# Fitting a minibinder to an SCP2 domain

The surface our binder covers is largely helical, with exposed methionine and leucine side chains bordered by polar residues, arginines and a stretch of loop. It belongs to an SCP2 sterol-binding domain-containing protein from Actinomycetota. The binder has 84 residues and meets this surface with its third and fourth helices.

The target sequence: MTTGTSERRRSPAAAFFDDLAGRGCEPLLKNVSGTIRFDLDDGGRVEHWSVSIDEGDVAVSHSRARADAVIRLAKSTFEGMIGGRVNAMAATLRGELVAEGDLSLMTMFQRVFPGPAGT

The starting binder: SEMIKRLIKYLGILYEMNKKGISAKEVAKKFIKMGVTSEDLEMALMFLDYLYENGIISEELYDELYDNMQKVVLIFLKLKREAQ

Modelled complex:
């Protein structure tokens, strides 16, 4: 077998973005429009996840194109956030997450992440 | 304690944002002028969670302070980076 060790298993990060795109319209983002790119550093390799929102309608791609906001962090930190183990604001304060661009867009998007206790 | 008094002051400043129409940028600049650090703000977040978890503040007040802190933190860190 020459296909590698993770051939059929997607990371929690990939599952999150696939699920987000599969929702079509996300009610928490109903009044939100813009593009947020997540740059996830996985051991020196950077994964790009571009999330386009049009009044709650979400589309996801791997585009590296300019976005209204860019969020950069380790993939493991991002996966802690979606799993409810890492608070995004705390990670930002610790320098583990760097956010640039449209701050209002970033603040509203953070509503889709669970809190540290899974809420 | 003197630490708790400082944390209450920071949360009070966040509380006044909506009441007095003070922008998140103005509050971020105020925190910088006061010498507030990222560690201070992380402690303020932990203190806010403590107040909510122990029923000392309502969910409505918790959500309001949390939202205000999110806005301020992003601007605060950007301004600190630019100022060195």
């Amino acid at each position: 077998m020459t296909t590698g060790t993770s051939e059929r298993r997607r990371s929690p990060a990939a599952a999150f973005f696939d699920d987000l795109a599969g929702r079509g319209c996300e009610p928490l983002l109903k009044n939100v429009s813009g593009t947020i790119r997540f740059d996830l550093d996985d051991g020196g390799r950077v994964e790009h996840w571009s999330v386009s929102i049009d009044e709650g309608d979400v589309a996801v791609s791997h585009s590296r194109a300019r976005a209204d906001a860019v969020i950069r962090l380790a993939k493991s930190t991002f996966e802690g956030m979606i799993g409810g183990r890492v608070n995004a604001m705390a990670a930002t304060l610790r320098g583990e997450l760097v956010a640039e661009g449209d701050l209002s867009l970033m603040t509203m998007f953070q509503r889709v992440f669970p809190g540290p206790a899974g809420t | 304690s003197e630490m708790i008094k400082r944390l209450i002051k920071y949360l009070g400043i966040l509380y006044e944002m909506n009441k007095k129409g003070i922008s998140a940028k103005e509050v971020a600049k105020k925190f910088i002028k006061m010498g507030v650090t990222s560690e201070d703000l992380e402690m303020a977040l932990m203190f806010l969670d403590y107040l909510y978890e122990n029923g000392i503040i309502s969910e409505e007040l918790y959500d309001e302070l949390y939202d205000n802190m999110q806005k301020v933190v992003l601007i605060f860190l950007k301004l600190k980076r630019e100022a060195q």

Nothing here is measured; every structure and outcome is a computed prediction. Each design alters the template, meaning the best binder so far, and is compared with it. Substitutions are always in the binder, and every residue numbered 87 or higher is the target's.

## 1. Positions 41 and 77

Should methionine in place of Leu41, with tyrosine in place of Leu77, worry us? Yes, binding is predicted to worsen.

Both leucines rest against the target's Leu93. Methionine keeps that contact, while tyrosine holds on to Thr92 but trades Leu93 for Gly95. Thinner cover over Leu93 may be the cost, though either substitution could be responsible.

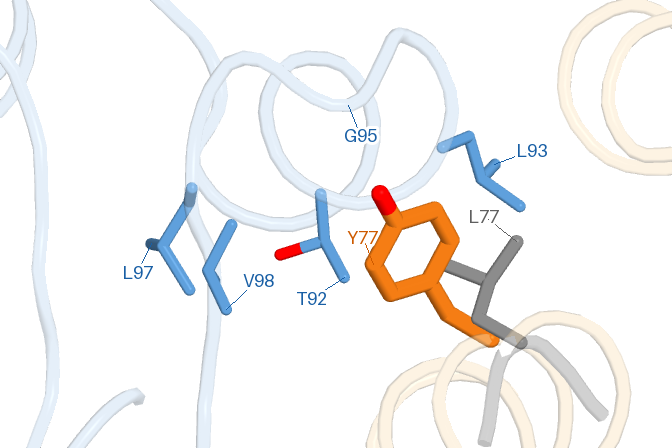
Tyrosine (orange) in place of Leu77 (gray), near target Thr92, Leu93 and Gly95 (blue). Here and below, any dashes link polar atoms that lie close in one sampled model; some don't hold up in repeat predictions, and the text doesn't count them.

## 2. Positions 42 and 45

Does lysine in place of Glu42, with glutamate in place of Leu45, make a weaker or stronger partner? Much weaker, the prediction says.

In the template, Glu42 forms a salt bridge with the target's Arg94, and Leu45 lies against Met89 and Ala90. The new design finds no reliable placement. Plausibly lysine repels the arginine, while glutamate brings charge onto a nonpolar patch.

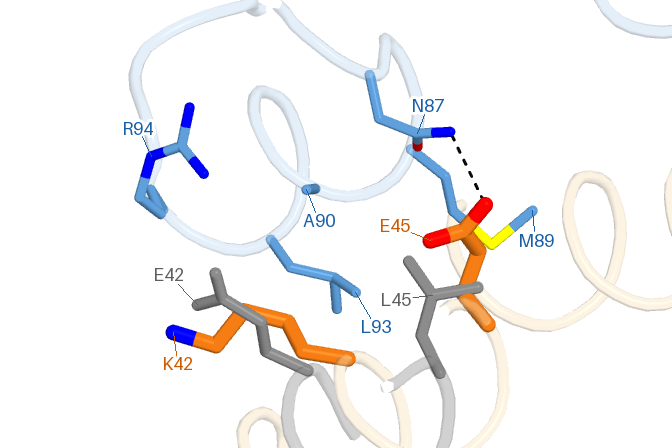
Lysine in place of Glu42 and glutamate in place of Leu45, near target Met89, Ala90 and Arg94.

## 3. Positions 42 and 69

Which way does affinity move with aspartate in place of Glu42 and proline in place of Met69? Downward; a large drop is expected.

The modelled complex is too uncertain to show new contacts. Aspartate keeps the charge but has less reach toward the target's Arg94. Proline removes a side chain that touches Met89 and, lacking a backbone amide hydrogen, may disrupt the fourth helix.

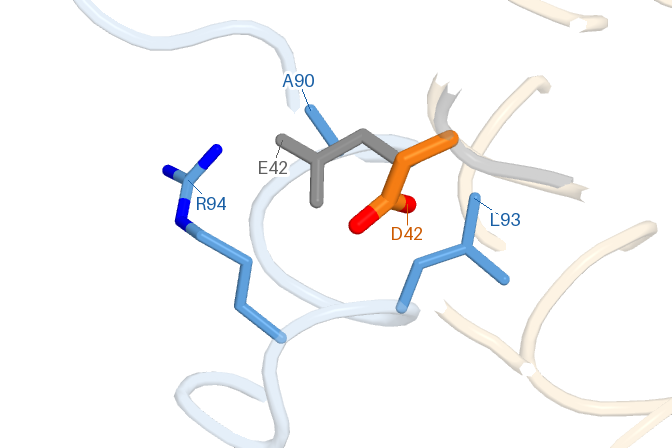
Aspartate in place of Glu42, overlaid on the template's pose, near target Ala90, Leu93 and Arg94.

## 4. Position 41

Is threonine in place of Leu41 any cause for concern? Yes, predicted binding weakens.

Both side chains touch the target's Leu93, but threonine is smaller, more polar and less at home in a helix. It probably makes a poorer version of the same contact.

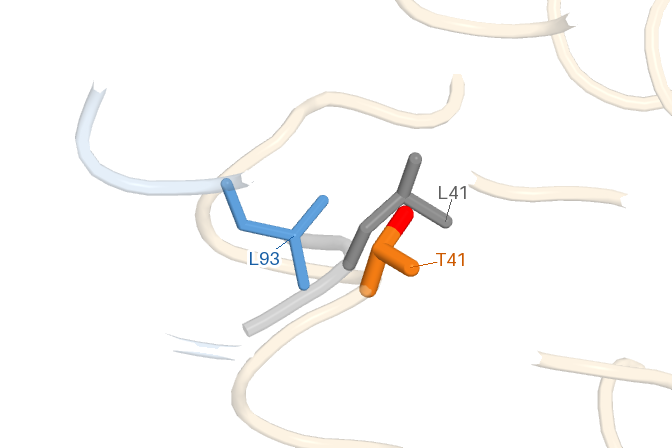
Threonine in place of Leu41, beside target Leu93.

## 5. Positions 45 and 75

Is the binder stronger or weaker with tyrosine in place of Leu45 and valine in place of Ile75? Far weaker, as modelled.

Tyrosine keeps the target's Met89 and gains a hydrogen bond to Asn87, but leaves Ala90. Valine only grazes Leu103, which isoleucine sits against. The new hydrogen bond apparently cannot repay the lost nonpolar packing.

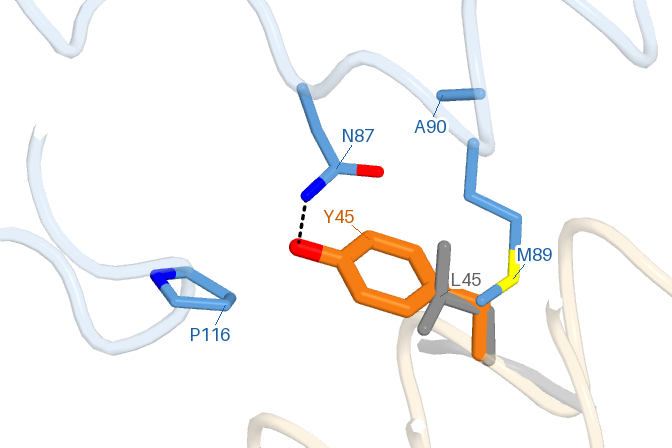
Tyrosine in place of Leu45, near target Asn87, Met89 and Ala90.

## 6. Position 49

In which direction does lysine in place of Asp49 shift affinity? Upward; it is predicted to rise.

Aspartate has no lasting contact with the target. The longer lysine donates hydrogen bonds to the backbone of Pro116 and Gly118, probably anchoring that loop. Elsewhere, the binder's Lys71 now meets Thr107. This design becomes the template, carrying Lys49 forward.

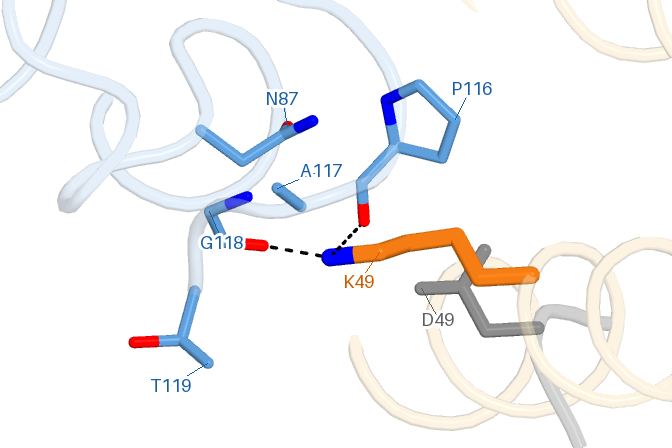
Lysine in place of Asp49, near target Pro116, Ala117 and Gly118.

## 7. Position 71

Need we worry about arginine in place of Lys71? No, it seems to leave predicted binding alone.

Both residues are long and positively charged, and both lean on the target's Thr107, so they likely do the same job.

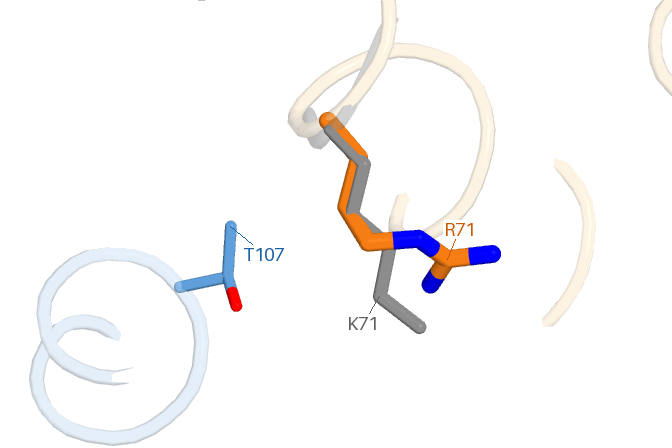
Arginine in place of Lys71, beside target Thr107.

## 8. Position 66

Does tryptophan in place of Tyr66 loosen or tighten the hold? It is predicted to loosen it.

Tryptophan still touches the target's Met89, but tyrosine's hydrogen bond to Asn87 disappears, as does the bond from the binder's Lys49 to Pro116. The larger ring may unsettle this whole polar corner.

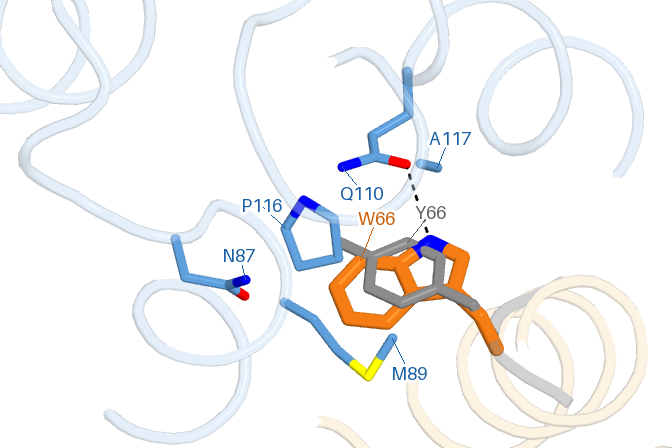
Tryptophan in place of Tyr66, near target Asn87, Met89 and Pro116.

## 9. Positions 66 and 74

Where does affinity go with phenylalanine in place of Tyr66 and proline in place of Leu74? Steeply down, by the computation.

No dependable bound arrangement emerges, so we reason from the template. Phenylalanine lacks the hydroxyl for bonding to the target's Asn87. Proline removes a leucine that meets Leu103 and may kink the helix. We cannot separate these effects.

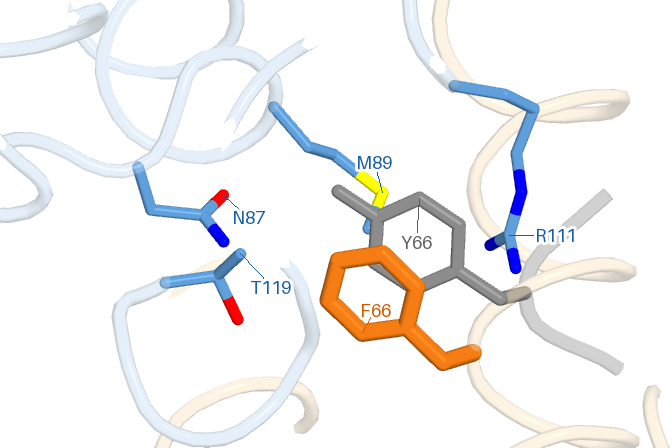
Phenylalanine in place of Tyr66, near target Asn87 and Met89.

## 10. Positions 62 and 69

Should histidine in place of Tyr62, with phenylalanine in place of Met69, give us pause? Yes, binding is expected to suffer.

Position 62 still touches the target's Pro116, and position 69 still touches Met89. The contacts do not explain this loss.

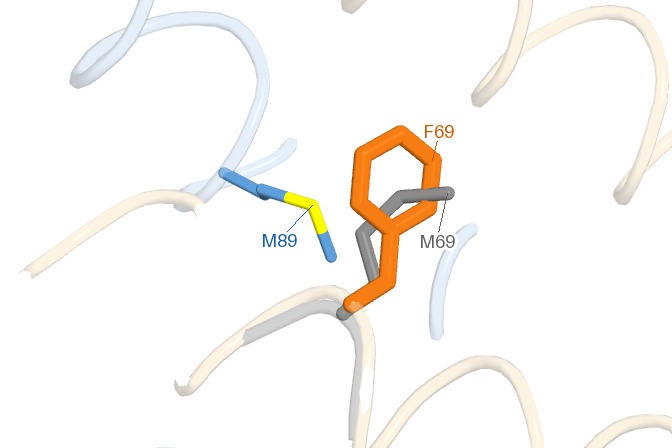
Phenylalanine in place of Met69, beside target Met89.

## 11. Positions 74 and 75

Do isoleucine in place of Leu74 and methionine in place of Ile75 give a weaker or stronger partner? Apparently neither; predicted binding is about the same.

Both keep the target's Leu103, and isoleucine adds Ala99 and Met106. Further contacts appear along the fourth helix, while the binder's Glu42 stops packing against Arg94. A broader set of contacts need not mean a better design, and the template stays.

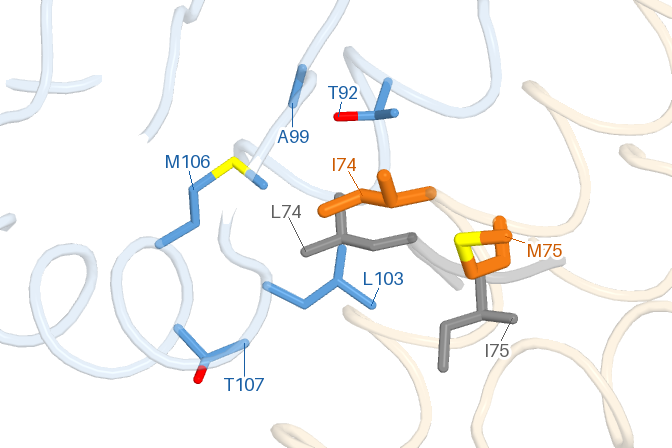
Isoleucine in place of Leu74 and methionine in place of Ile75, near target Ala99, Leu103 and Met106.

## 12. Positions 42 and 70

Which way do leucine in place of Glu42 and tryptophan in place of Gln70 push affinity? Upward, according to the prediction.

Leucine gives up the salt bridge to the target's Arg94 and settles against Ala90 and Leu93. Tryptophan preserves glutamine's contact with Met89 and hydrogen bond to Gln110, leaves Thr107, and spreads over Ala88, Thr92 and Met106. The binder's Leu74 gains Met106, while Ile75 loses Leu103.

Burying more nonpolar surface probably helps, though neither substitution is tested alone. Both join Lys49 in the new template.

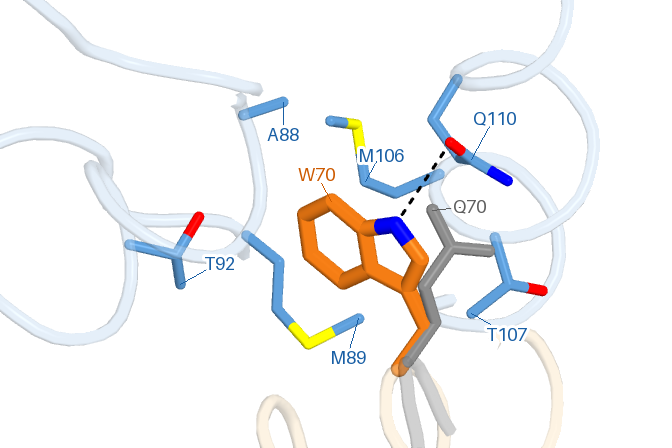
Tryptophan in place of Gln70, near target Ala88, Met89, Thr92, Met106 and Gln110.

## 13. Position 69

Is there reason to worry about valine in place of Met69? Yes, modelled binding declines.

Valine still reaches the target's Met89, so no missing contact accounts for this. Its short, branched side chain may fit less snugly, and it favors helices less than methionine does.

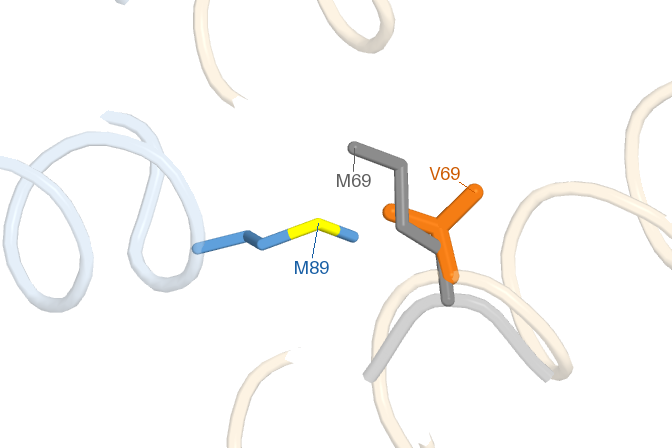
Valine in place of Met69, beside target Met89.

## 14. Position 74

Is a design with lysine in place of Leu74 a stronger or weaker binder? Much weaker, it appears from the prediction.

Leucine nestles against the target's Leu103 and Met106, whereas the lysine design cannot be placed with confidence. Burying a charge against those nonpolar residues is probably costly.

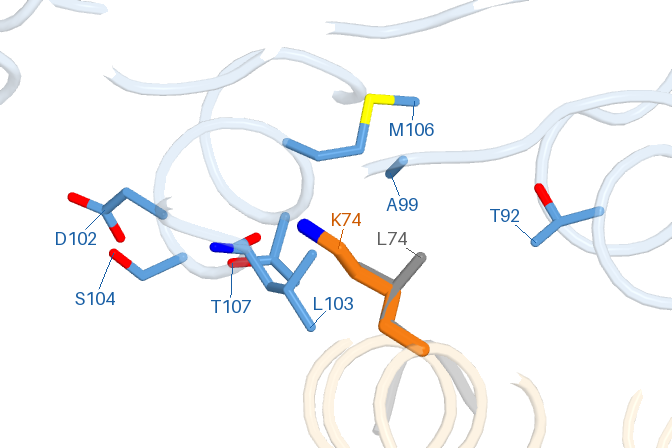
Lysine in place of Leu74, overlaid on the template's pose, near target Leu103 and Met106.

## 15. Position 74

And in which direction does glutamate in place of Leu74 take affinity? Downward; the predicted fall is large.

Again the binding geometry is uncertain. Since both charges fare badly, the likely trouble is losing a hydrophobic partner for the target's Leu103 and Met106, whichever charge replaces it.

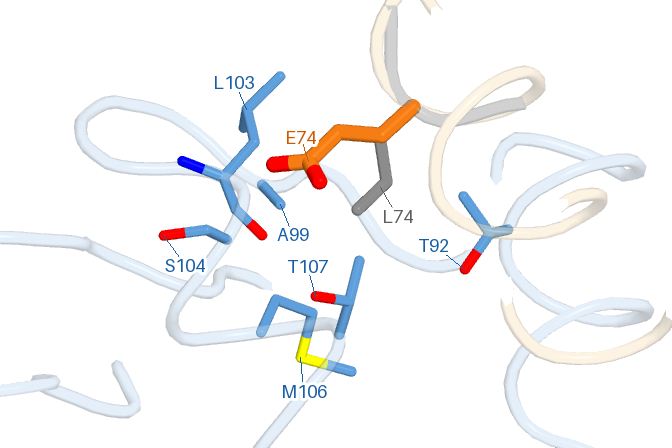
Glutamate in place of Leu74, overlaid on the template's pose, near target Leu103 and Met106.

## 16. Positions 42 and 74

Should tyrosine in place of Leu42, with phenylalanine in place of Leu74, concern us? Yes, binding is predicted to worsen greatly.

Tyrosine retains the target's Ala90 but loses Leu93. Phenylalanine adds Thr92 and Ala99 to leucine's contacts, yet the binder's Trp70 loses Met106. The rings may be too bulky here, though we cannot say which matters more.

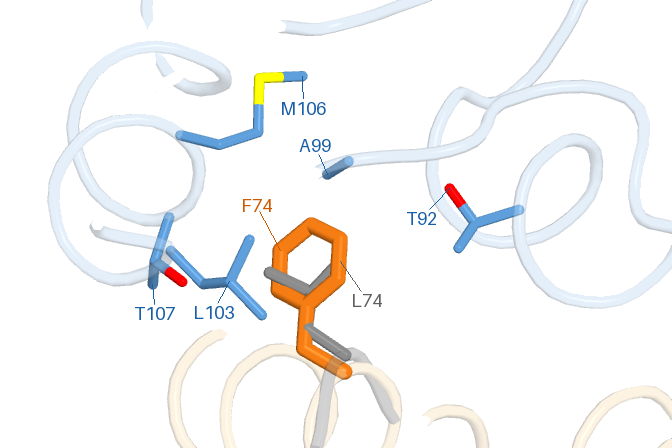
Phenylalanine in place of Leu74, near target Thr92, Ala99, Leu103 and Met106.

## 17. Position 69

How does affinity shift with asparagine in place of Met69? It is expected to drop sharply.

Contact with the target's Met89 persists, but a short polar amide is probably a poor companion for that greasy side chain. Valine's milder loss suggests that both nonpolar character and shape matter.

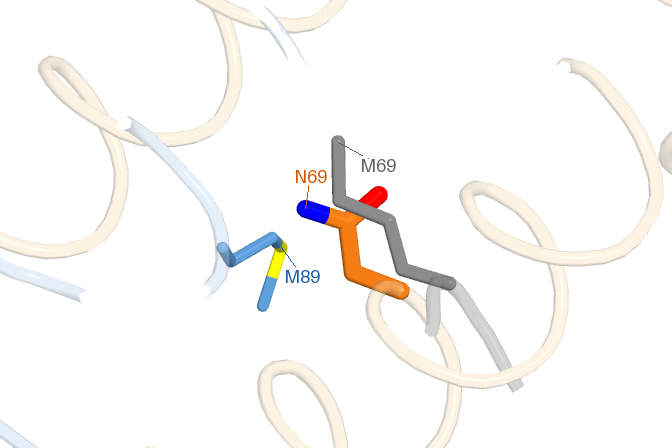
Asparagine in place of Met69, beside target Met89.

## What does this target want?

The best is design 12, predicted to bind far better than the starting binder. It carries leucine in place of Glu42, lysine in place of Asp49 and tryptophan in place of Gln70, and its interface is modelled with confidence.

Its sequence: SEMIKRLIKYLGILYEMNKKGISAKEVAKKFIKMGVTSEDLLMALMFLKYLYENGIISEELYDELYDNMWKVVLIFLKLKREAQ

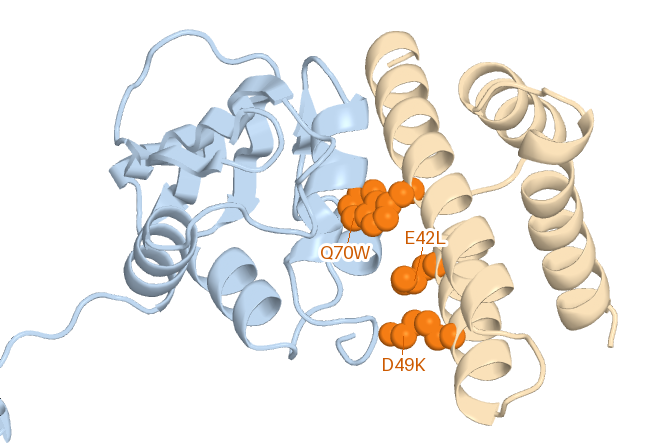
The whole final complex, with the target pale blue, the binder pale orange and the side chains that differ from the start as orange spheres.

The predictions favor a closely fitted nonpolar center. The binder's Leu41, Leu42 and Val73 gather around the target's Leu93, while Leu45, Tyr66, Met69, Trp70 and Val73 cover Met89. Leucine does best among the residues tried at 41, and flexible methionine at 69. Leu42 and Trp70 earn their support as a pair. Position 74, facing the target's Leu103 and Met106, suits an aliphatic side chain: leucine, or isoleucine as tried alongside methionine at 75.

Around that center, the predictions favor polar groups that reach a partner: Lys49 to the target's loop backbone, Tyr66 to Asn87, and Trp70 to Gln110. The binder's Asp67 also forms a salt bridge with Arg111, though its worth is untested. Lysine and arginine serve about equally at 71.

They disfavor charge at 74, small polar residues at 41 or 69, and tryptophan at 66. With less certainty, because the substitutions come in pairs, they also argue against proline in the fourth helix and aromatic rings in place of the interface leucines.